Side-chain swaps in a nanobody against a Jeotgalicoccus VOC family protein

The target was a VOC family protein from Jeotgalicoccus, possibly a single domain of it.

Target sequence: MFKKLQSVMVYVEDVEAAKEFWTKKFDFVVKETIELPEDFKGYDLAPNDYAETSMTLFSKDFIRKYSPEVSLETPSLMFEVENIETLYEESKNKGVEVGELVEIPGTKTFNFQDGQGNYFAVGEPVE

Starting nanobody, numbered sequentially along the chain: DVQLQASGGGSVQAGGSLRLSCVASQNVSDFKLLGWYRQVPGSQRERVALIFLFFAVAAGSVEGRFTISRDNAKNSIYLQMNNLKPEDSAVYYCRAYDVGTYWGQGTQVTVSS

The predicted pose of the binder on its target:
């Protein structure tokens, strides 16, 4: 039986730039640095030290070489956040490319881009 | 609590082989990272080999000589060490990681010329 979603792999052209983006723009933590052959690196990231699901960054070049059957496209991901209005303004001030902050039934949400062609969503439940 | 018990260390001549074992108190399939690390006195613990999700990799200094594996039925991870060299002498520790990290107590490997 399935237990939980353990990790989501996100493939990027520049893994060091992606690590800097998530840690510097959104205060993600590096839970593990994964040293790979030929000086490739991966990073296991999470929003905090206690998150059960992590986001693992790998180089697209590494995957092309060592697992060429794997799709490199990032799935649509939504993160739950709190204080989304503050997060939205801080993201803009830090230079993150963001969409509009909008309200849909039960949720405030906006999208952002990681600077490498991947789009992500955040949402905060509303009462 | 997760407990890891490492074993299989010992003394061996250069060129020989050893197989380290690490038994976990819960399913090893529950962890996203399983690994072997080593430490010589006065140095920091260094990564030797790991399984992360669908990758199994070894450090460059042991690539081609050491292989990490797991046996889910026995809740165990292994390090097969071939063509051992004196510089491989160290205390070897197993590690399991998911949300938290857990370490085995270590097993000594000594390789003589």
């Amino acid at each position: 039986m399935f237990k939980k979603l353990q990790s989501v792999m996100v493939y990027v052209e520049d893994v060091e730039a992606a690590k800097e983006f998530w840690t510097k723009k959104f205060d993600f933590v590096v839970k593990e640095t994964i040293e790979l052959p030929e000086d490739f690196k991966g990073y296991d990231l999470a929003p905090n030290d206690y998150a059960e699901t992590s986001m693992t960054l790998f180089s697209k070049d590494f995957i092309r070489k060592y697992s060429p059957e794997v799709s490199l496209e990032t799935p649509s991901l939504m993160f739950e956040v709190e204080n989304i209005e503050t997060l939205y303004e801080e993201s803009k001030n830090k230079g993150v490319e963001v969409g509009e902050l909008v309200e849909i039934p039960g949720t405030k949400t906006f999208n952002f881009q990681d600077g490498q062609g991947n789009y992500f969503a955040v949402g905060e439940p509303v009462e | 609590d997760v407990q890891l018990q490492a074993s299989g260390g010992g003394s061996v001549q250069a060129g020989g082989s050893l197989r380290l074992s690490c038994v976990a108190s819960q399913n090893v399939s529950d962890f996203k990272l399983l690994g072997w690390y080593r430490q010589v006195p006065g140095s920091q613990r260094e990564r030797v080999a790991l399984i992360f999700l669908f990758f199994a990799v070894a450090a460059g200094s042991v690539e081609g000589r050491f292989t990490i594996s797991r046996d889910n039925a026995k809740n165990s991870i292994y390090l097969q060490m071939n063509n051992l060299k004196p510089e491989d002498s160290a205390v070897y520790y197993c590690r399991a990681y998911d949300v938290g990290t857990y370490w085995g107590q270590g097993t000594q490997v000594t390789v003589s010329s």

All structures and binding effects here were computed, and would need experiments to confirm them.

The first mutant, F31G, removed a CDR1 ring that only grazed target Q6. Its predicted interaction lost a great deal of strength against the parent sequence, meaning the best design so far, and the swap was dropped. No reliable binding pose emerged, which so slight a contact did not explain.

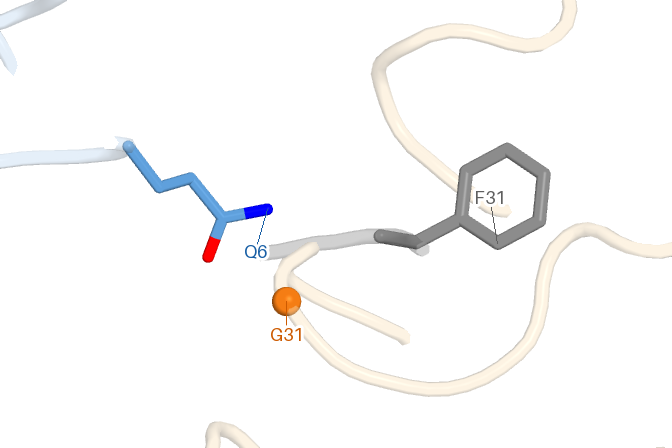
F31G overlaid on the parent pose near target Q6, with the old side chain gray, the new residue orange and the target blue. Dashes in these pictures mark polar contacts in a single prediction; the description keeps to bonds found in a majority of the models.

V57D+Y97F changed a CDR2 valine lying against target L36 and P37, and a CDR3 tyrosine that leaned on target K31 and hydrogen-bonded to D44. Versus the parent sequence, this mutant was predicted to be the weaker binder. It could not be placed with confidence. Losing the hydroxyl's bond may have mattered, but so may putting a charge beside a nonpolar patch.

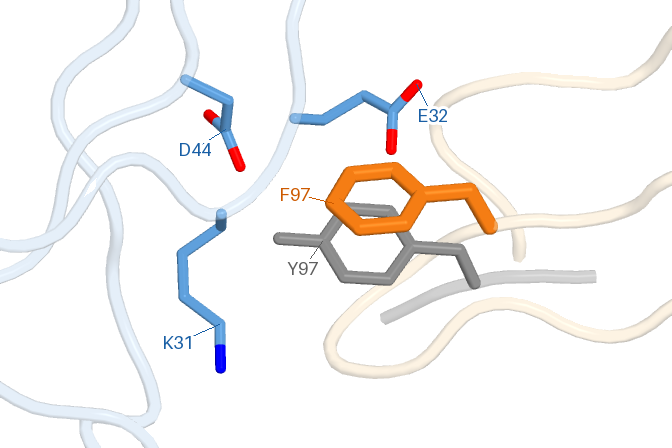
Y97F with target K31, E32 and D44.

F31R+Y97T replaced the ring near target Q6 and the tyrosine that met target K31 and D44. Per the model, the pair probably impaired recognition severely. The pose was uncertain, and the cost could not be divided between the lost aromatics.

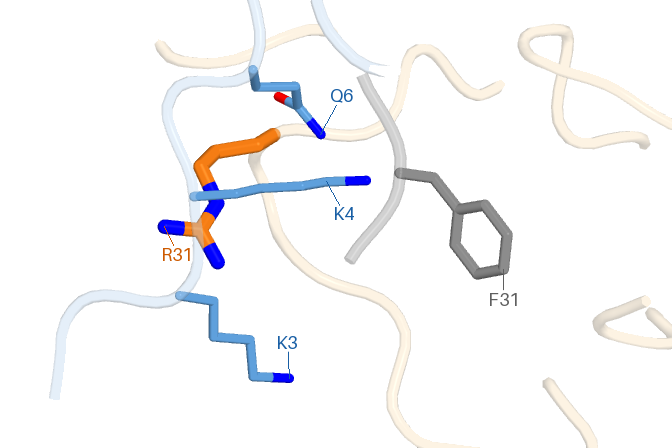
F31R overlaid on the parent pose, with target K3, K4 and Q6.

K32L+Y97F altered the same tyrosine along with a CDR1 lysine that rested on target Q6, formed a salt bridge with D44 and hydrogen-bonded to S54. If tested, this mutant was expected to come out far behind the parent sequence. It had no convincing pose. Neither new side chain could donate a hydrogen bond, which perhaps left target D44 without a partner.

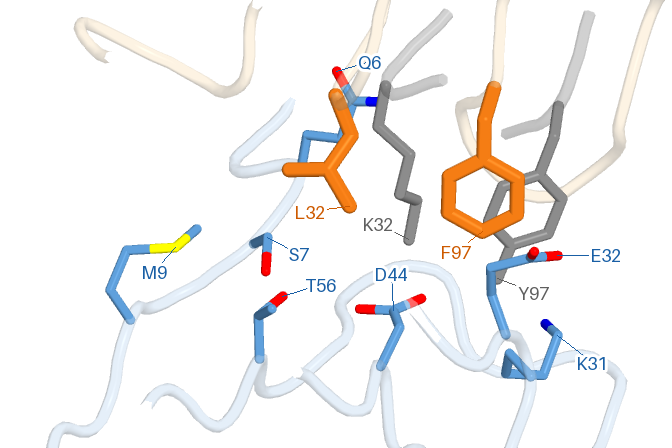
K32L+Y97F among target Q6, K31, E32, D44 and their neighbours.

V57E+Y97R, still on the starting sequence, exchanged the valine at target L36 and P37 and the tyrosine at target K31 and D44. The modelled interaction gained strength, and this mutant became the parent sequence. Binder E57 kept contact with target P37, while binder R97 formed salt bridges with target E32 and D44, despite the nearby positive charge of target K31. Binder K32 gave up its bridge to target D44 and bonded to the target backbone at Q6 and E52. Arginine between acidic residues was a plausible source of the gain, though neither swap was tried alone.

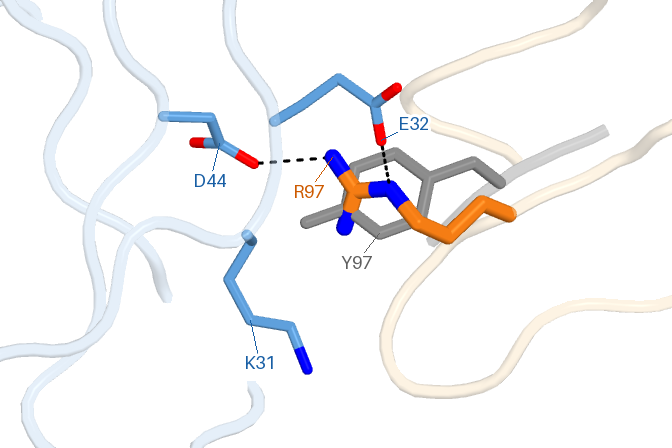
Y97R with target K31, E32 and D44.

F54Y added a hydroxyl to a CDR2 ring that lay on target M9. Versus the parent sequence, the mutant was predicted to bind about equally well, and it was not kept. The tyrosine made no consistent target contact, suggesting that the original contact contributed little.

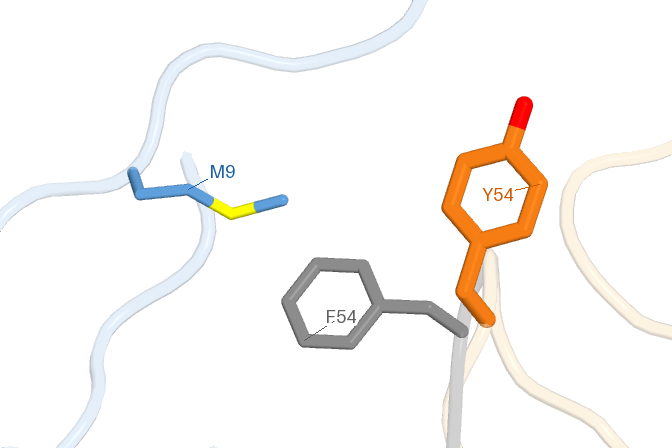
F54Y with target M9.

D30K reversed the charge of a CDR1 aspartate paired with target K3. In the model, this probably did heavy damage to recognition. No dependable pose was found, and the likely cause was the replacement of a salt bridge by repulsion between lysines.

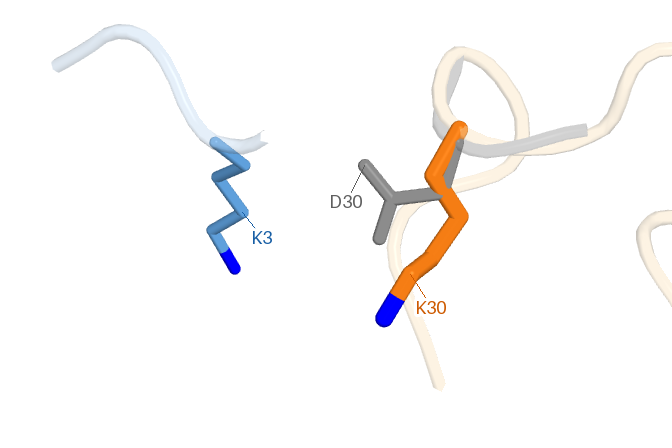
D30K with target K3.

F31L put an aliphatic side chain in place of the ring that brushed target Q6. In a test, it was expected to finish behind the parent sequence. Leucine touched target Q6 just as lightly, so the contacts offered no explanation.

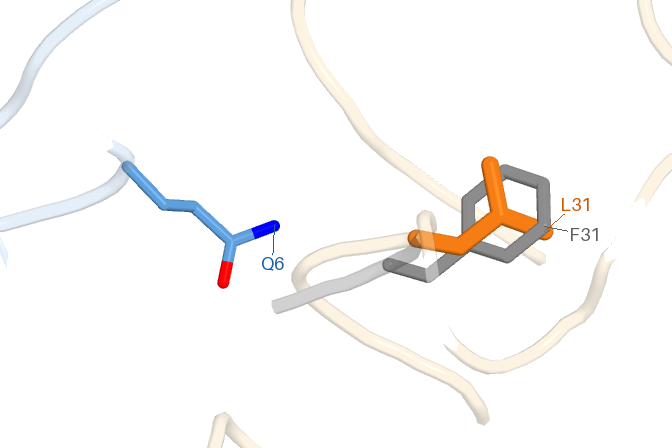
F31L with target Q6.

K32T shortened the lysine that now lay against target Q6 and hydrogen-bonded to target S54 and the backbone of Q6 and E52. The computed interaction was far weaker than that of the parent sequence. The mutant had no trustworthy pose, and threonine was presumably too short to reach those acceptors.

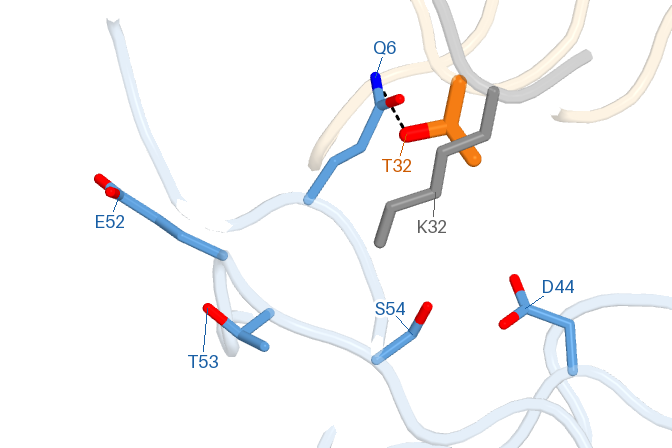
K32T with target Q6, D44, E52, T53 and S54.

L33R replaced a CDR1 leucine resting against target E32. Beside the parent sequence, it was predicted to be much the weaker binder. Despite the opposite charge on offer, no clear pose emerged. Arginine may have been too long, or crowded binder R95 and R97, which already paired with that glutamate.

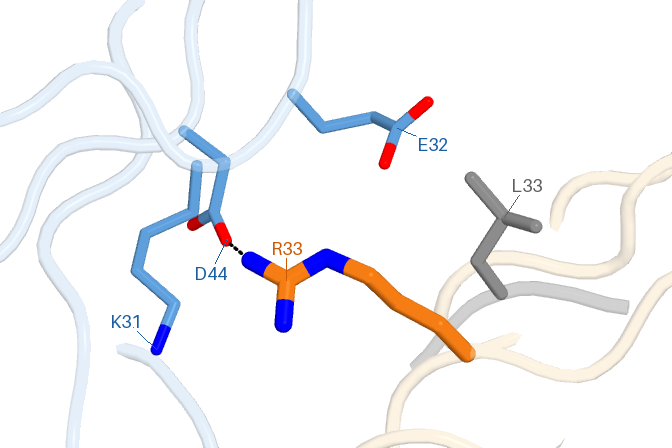
L33R with target K31, E32 and D44.

F31H set a smaller, more polar ring at the position skimming target Q6. By the model's estimate, recognition probably suffered badly. The mutant could not be placed reliably, suggesting that aromatic character alone was no substitute for phenylalanine.

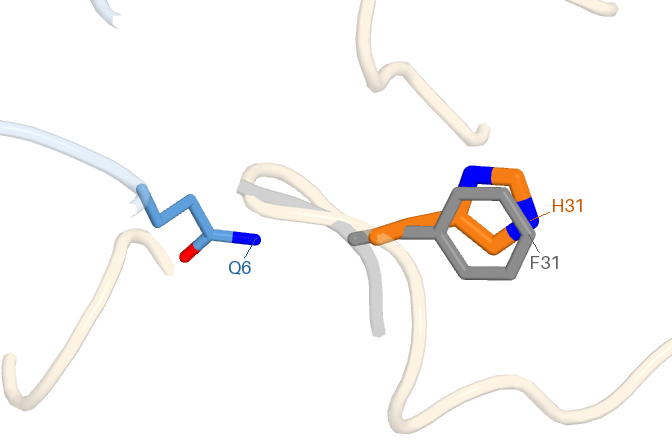
F31H with target Q6.

F52Y added a hydroxyl to the CDR2 ring seated on target I34, D44 and T56. If tested, it was expected to come out ahead of the parent sequence, and it was carried forward. Tyrosine kept that packing, reached target F58 and hydrogen-bonded to target D44 and T56, although binder K32 lost its bond to the backbone of target Q6. It probably suited this mixed strand surface by offering a ring to the nonpolar residues and a hydroxyl to the polar ones.

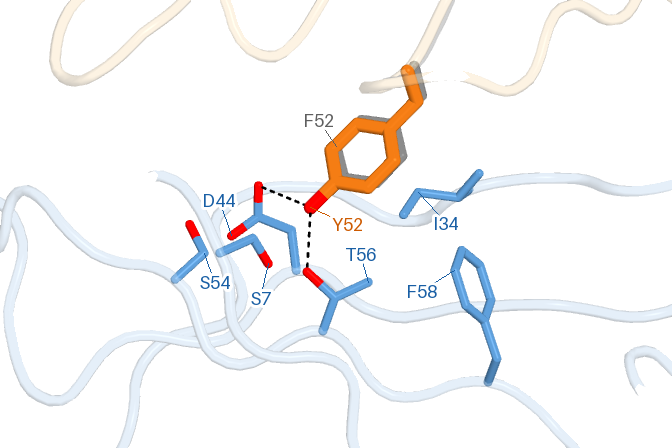
F52Y with target S7, I34, D44, S54, T56 and F58.

L50F enlarged a CDR2 leucine that had no persistent contact with the target. The predicted interaction gained strength over the parent sequence, and this swap was also kept. Phenylalanine settled against target I34 and E35, while binder L53 lost touch with target S7. The larger side chain apparently spanned a gap that leucine had left open.

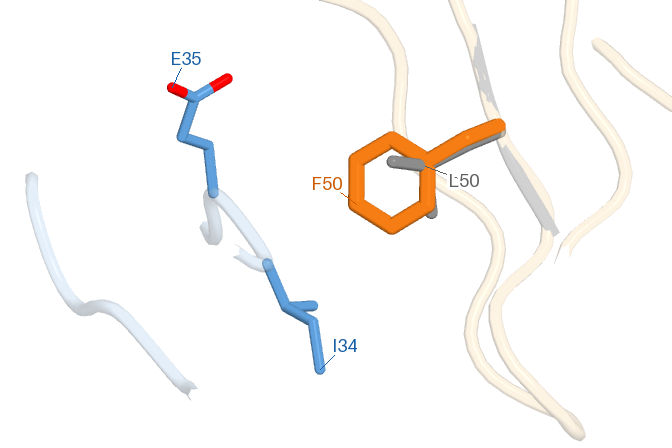
L50F with target I34 and E35.

L33D+Y52F changed the leucine against target E32 and removed the hydroxyl bonded to target D44 and T56. Versus the parent sequence, this was computed to be a far weaker binder. Binder D33 sat near the like charge of target E32, and binder F52 kept its packing without the hydrogen bonds. Binder R47 lost its salt bridge to target E35, while binder K32 shifted its contacts and binder D98 gained a bond to target Q6. Repulsion and the missing hydroxyl probably both contributed.

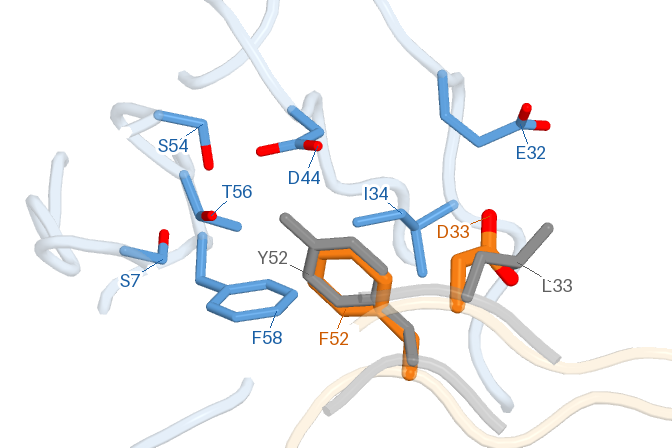
L33D+Y52F among target E32, I34, D44, T56 and their neighbours.

F50Y+L53I altered the ring on target I34 and E35 and a CDR2 leucine lying on target Q6 and M9. Per the model, the pair probably impaired recognition. Binder Y50 stayed on target I34 and bonded to the backbone of target E35, but binder R47 lost its bridge to that glutamate. Binder I53 only grazed target Q6, S7 and M9. Either the looser packing or the lost bridge could have been responsible.

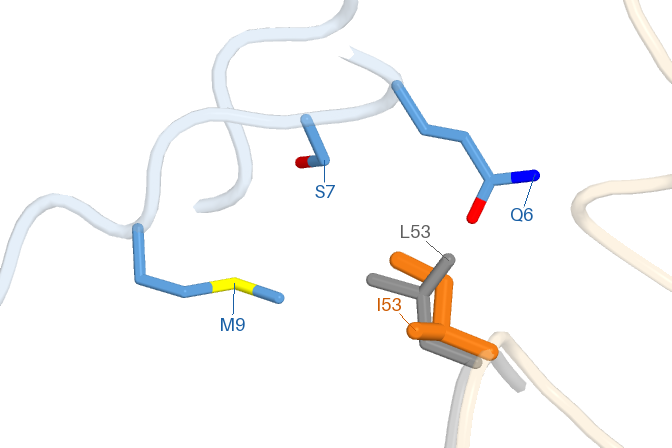
L53I with target Q6, S7 and M9.

F50N put a small amide in place of the ring covering target I34 and E35. On testing, it was expected to fall far behind the parent sequence. Asparagine scarcely reached target E35, binder K32 lost contacts with target E52 and S54, and binder R47 lost a bridge to target E32. As with leucine, the side chain seemed too small for the space.

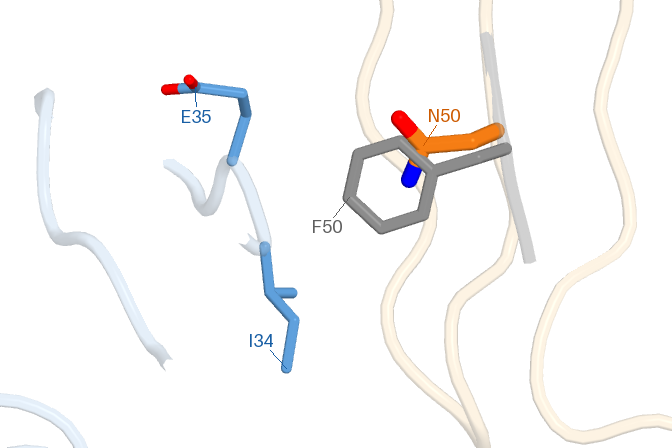
F50N with target I34 and E35.

F31N placed the same amide where phenylalanine lightly met target Q6. The modelled interaction lost much of its strength against the parent sequence, and no pose was dependable. Since leucine had been the least damaging replacement here, hydrophobic bulk may have supported the shape of CDR1, though the target contacts could not establish that.

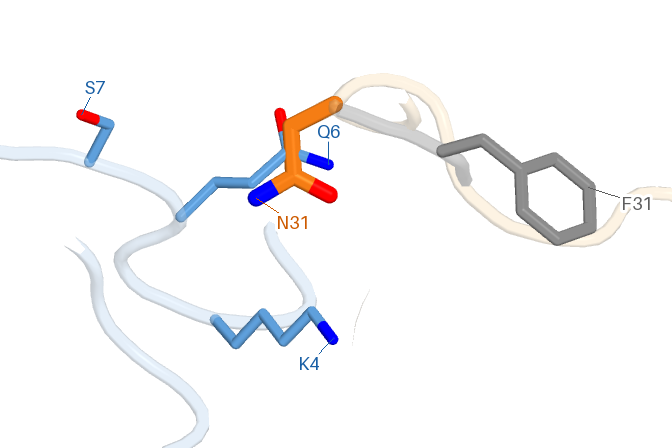
F31N overlaid on the parent pose, with target K4, Q6 and S7.

The best design carried L50F+F52Y+V57E+Y97R. It was predicted to bind far better than the starting nanobody, with moderate confidence in the modelled interface.

Final sequence: DVQLQASGGGSVQAGGSLRLSCVASQNVSDFKLLGWYRQVPGSQRERVAFIYLFFAEAAGSVEGRFTISRDNAKNSIYLQMNNLKPEDSAVYYCRARDVGTYWGQGTQVTVSS

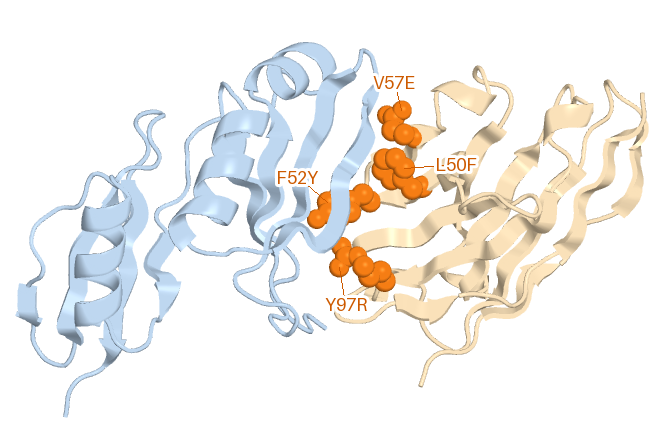
The final complex, with the target pale blue, the binder pale orange and the side chains that differ from the start as orange spheres.

For this target, the predictions favored aromatic packing on the strands, flanked by complementary charges. In CDR2, that meant phenylalanine at 50 against target I34 and E35, and tyrosine at 52 bonding to target D44 and T56. Arginine at binder 97, bridging target E32 and D44, was favored together with glutamate at binder 57. CDR1 did best with an acid at 30 facing target K3, phenylalanine at 31, a long lysine donor at 32 and an uncharged leucine at 33. Binder R47, R95 and D98 supplied further salt bridges but were never varied, while binder 54 accepted either phenylalanine or tyrosine.

The predictions argued against reversing the charge at binder 30, shortening 32, introducing charge at 33, shrinking 50, combining F50Y with L53I, or replacing binder F31, however little it appeared to touch the target.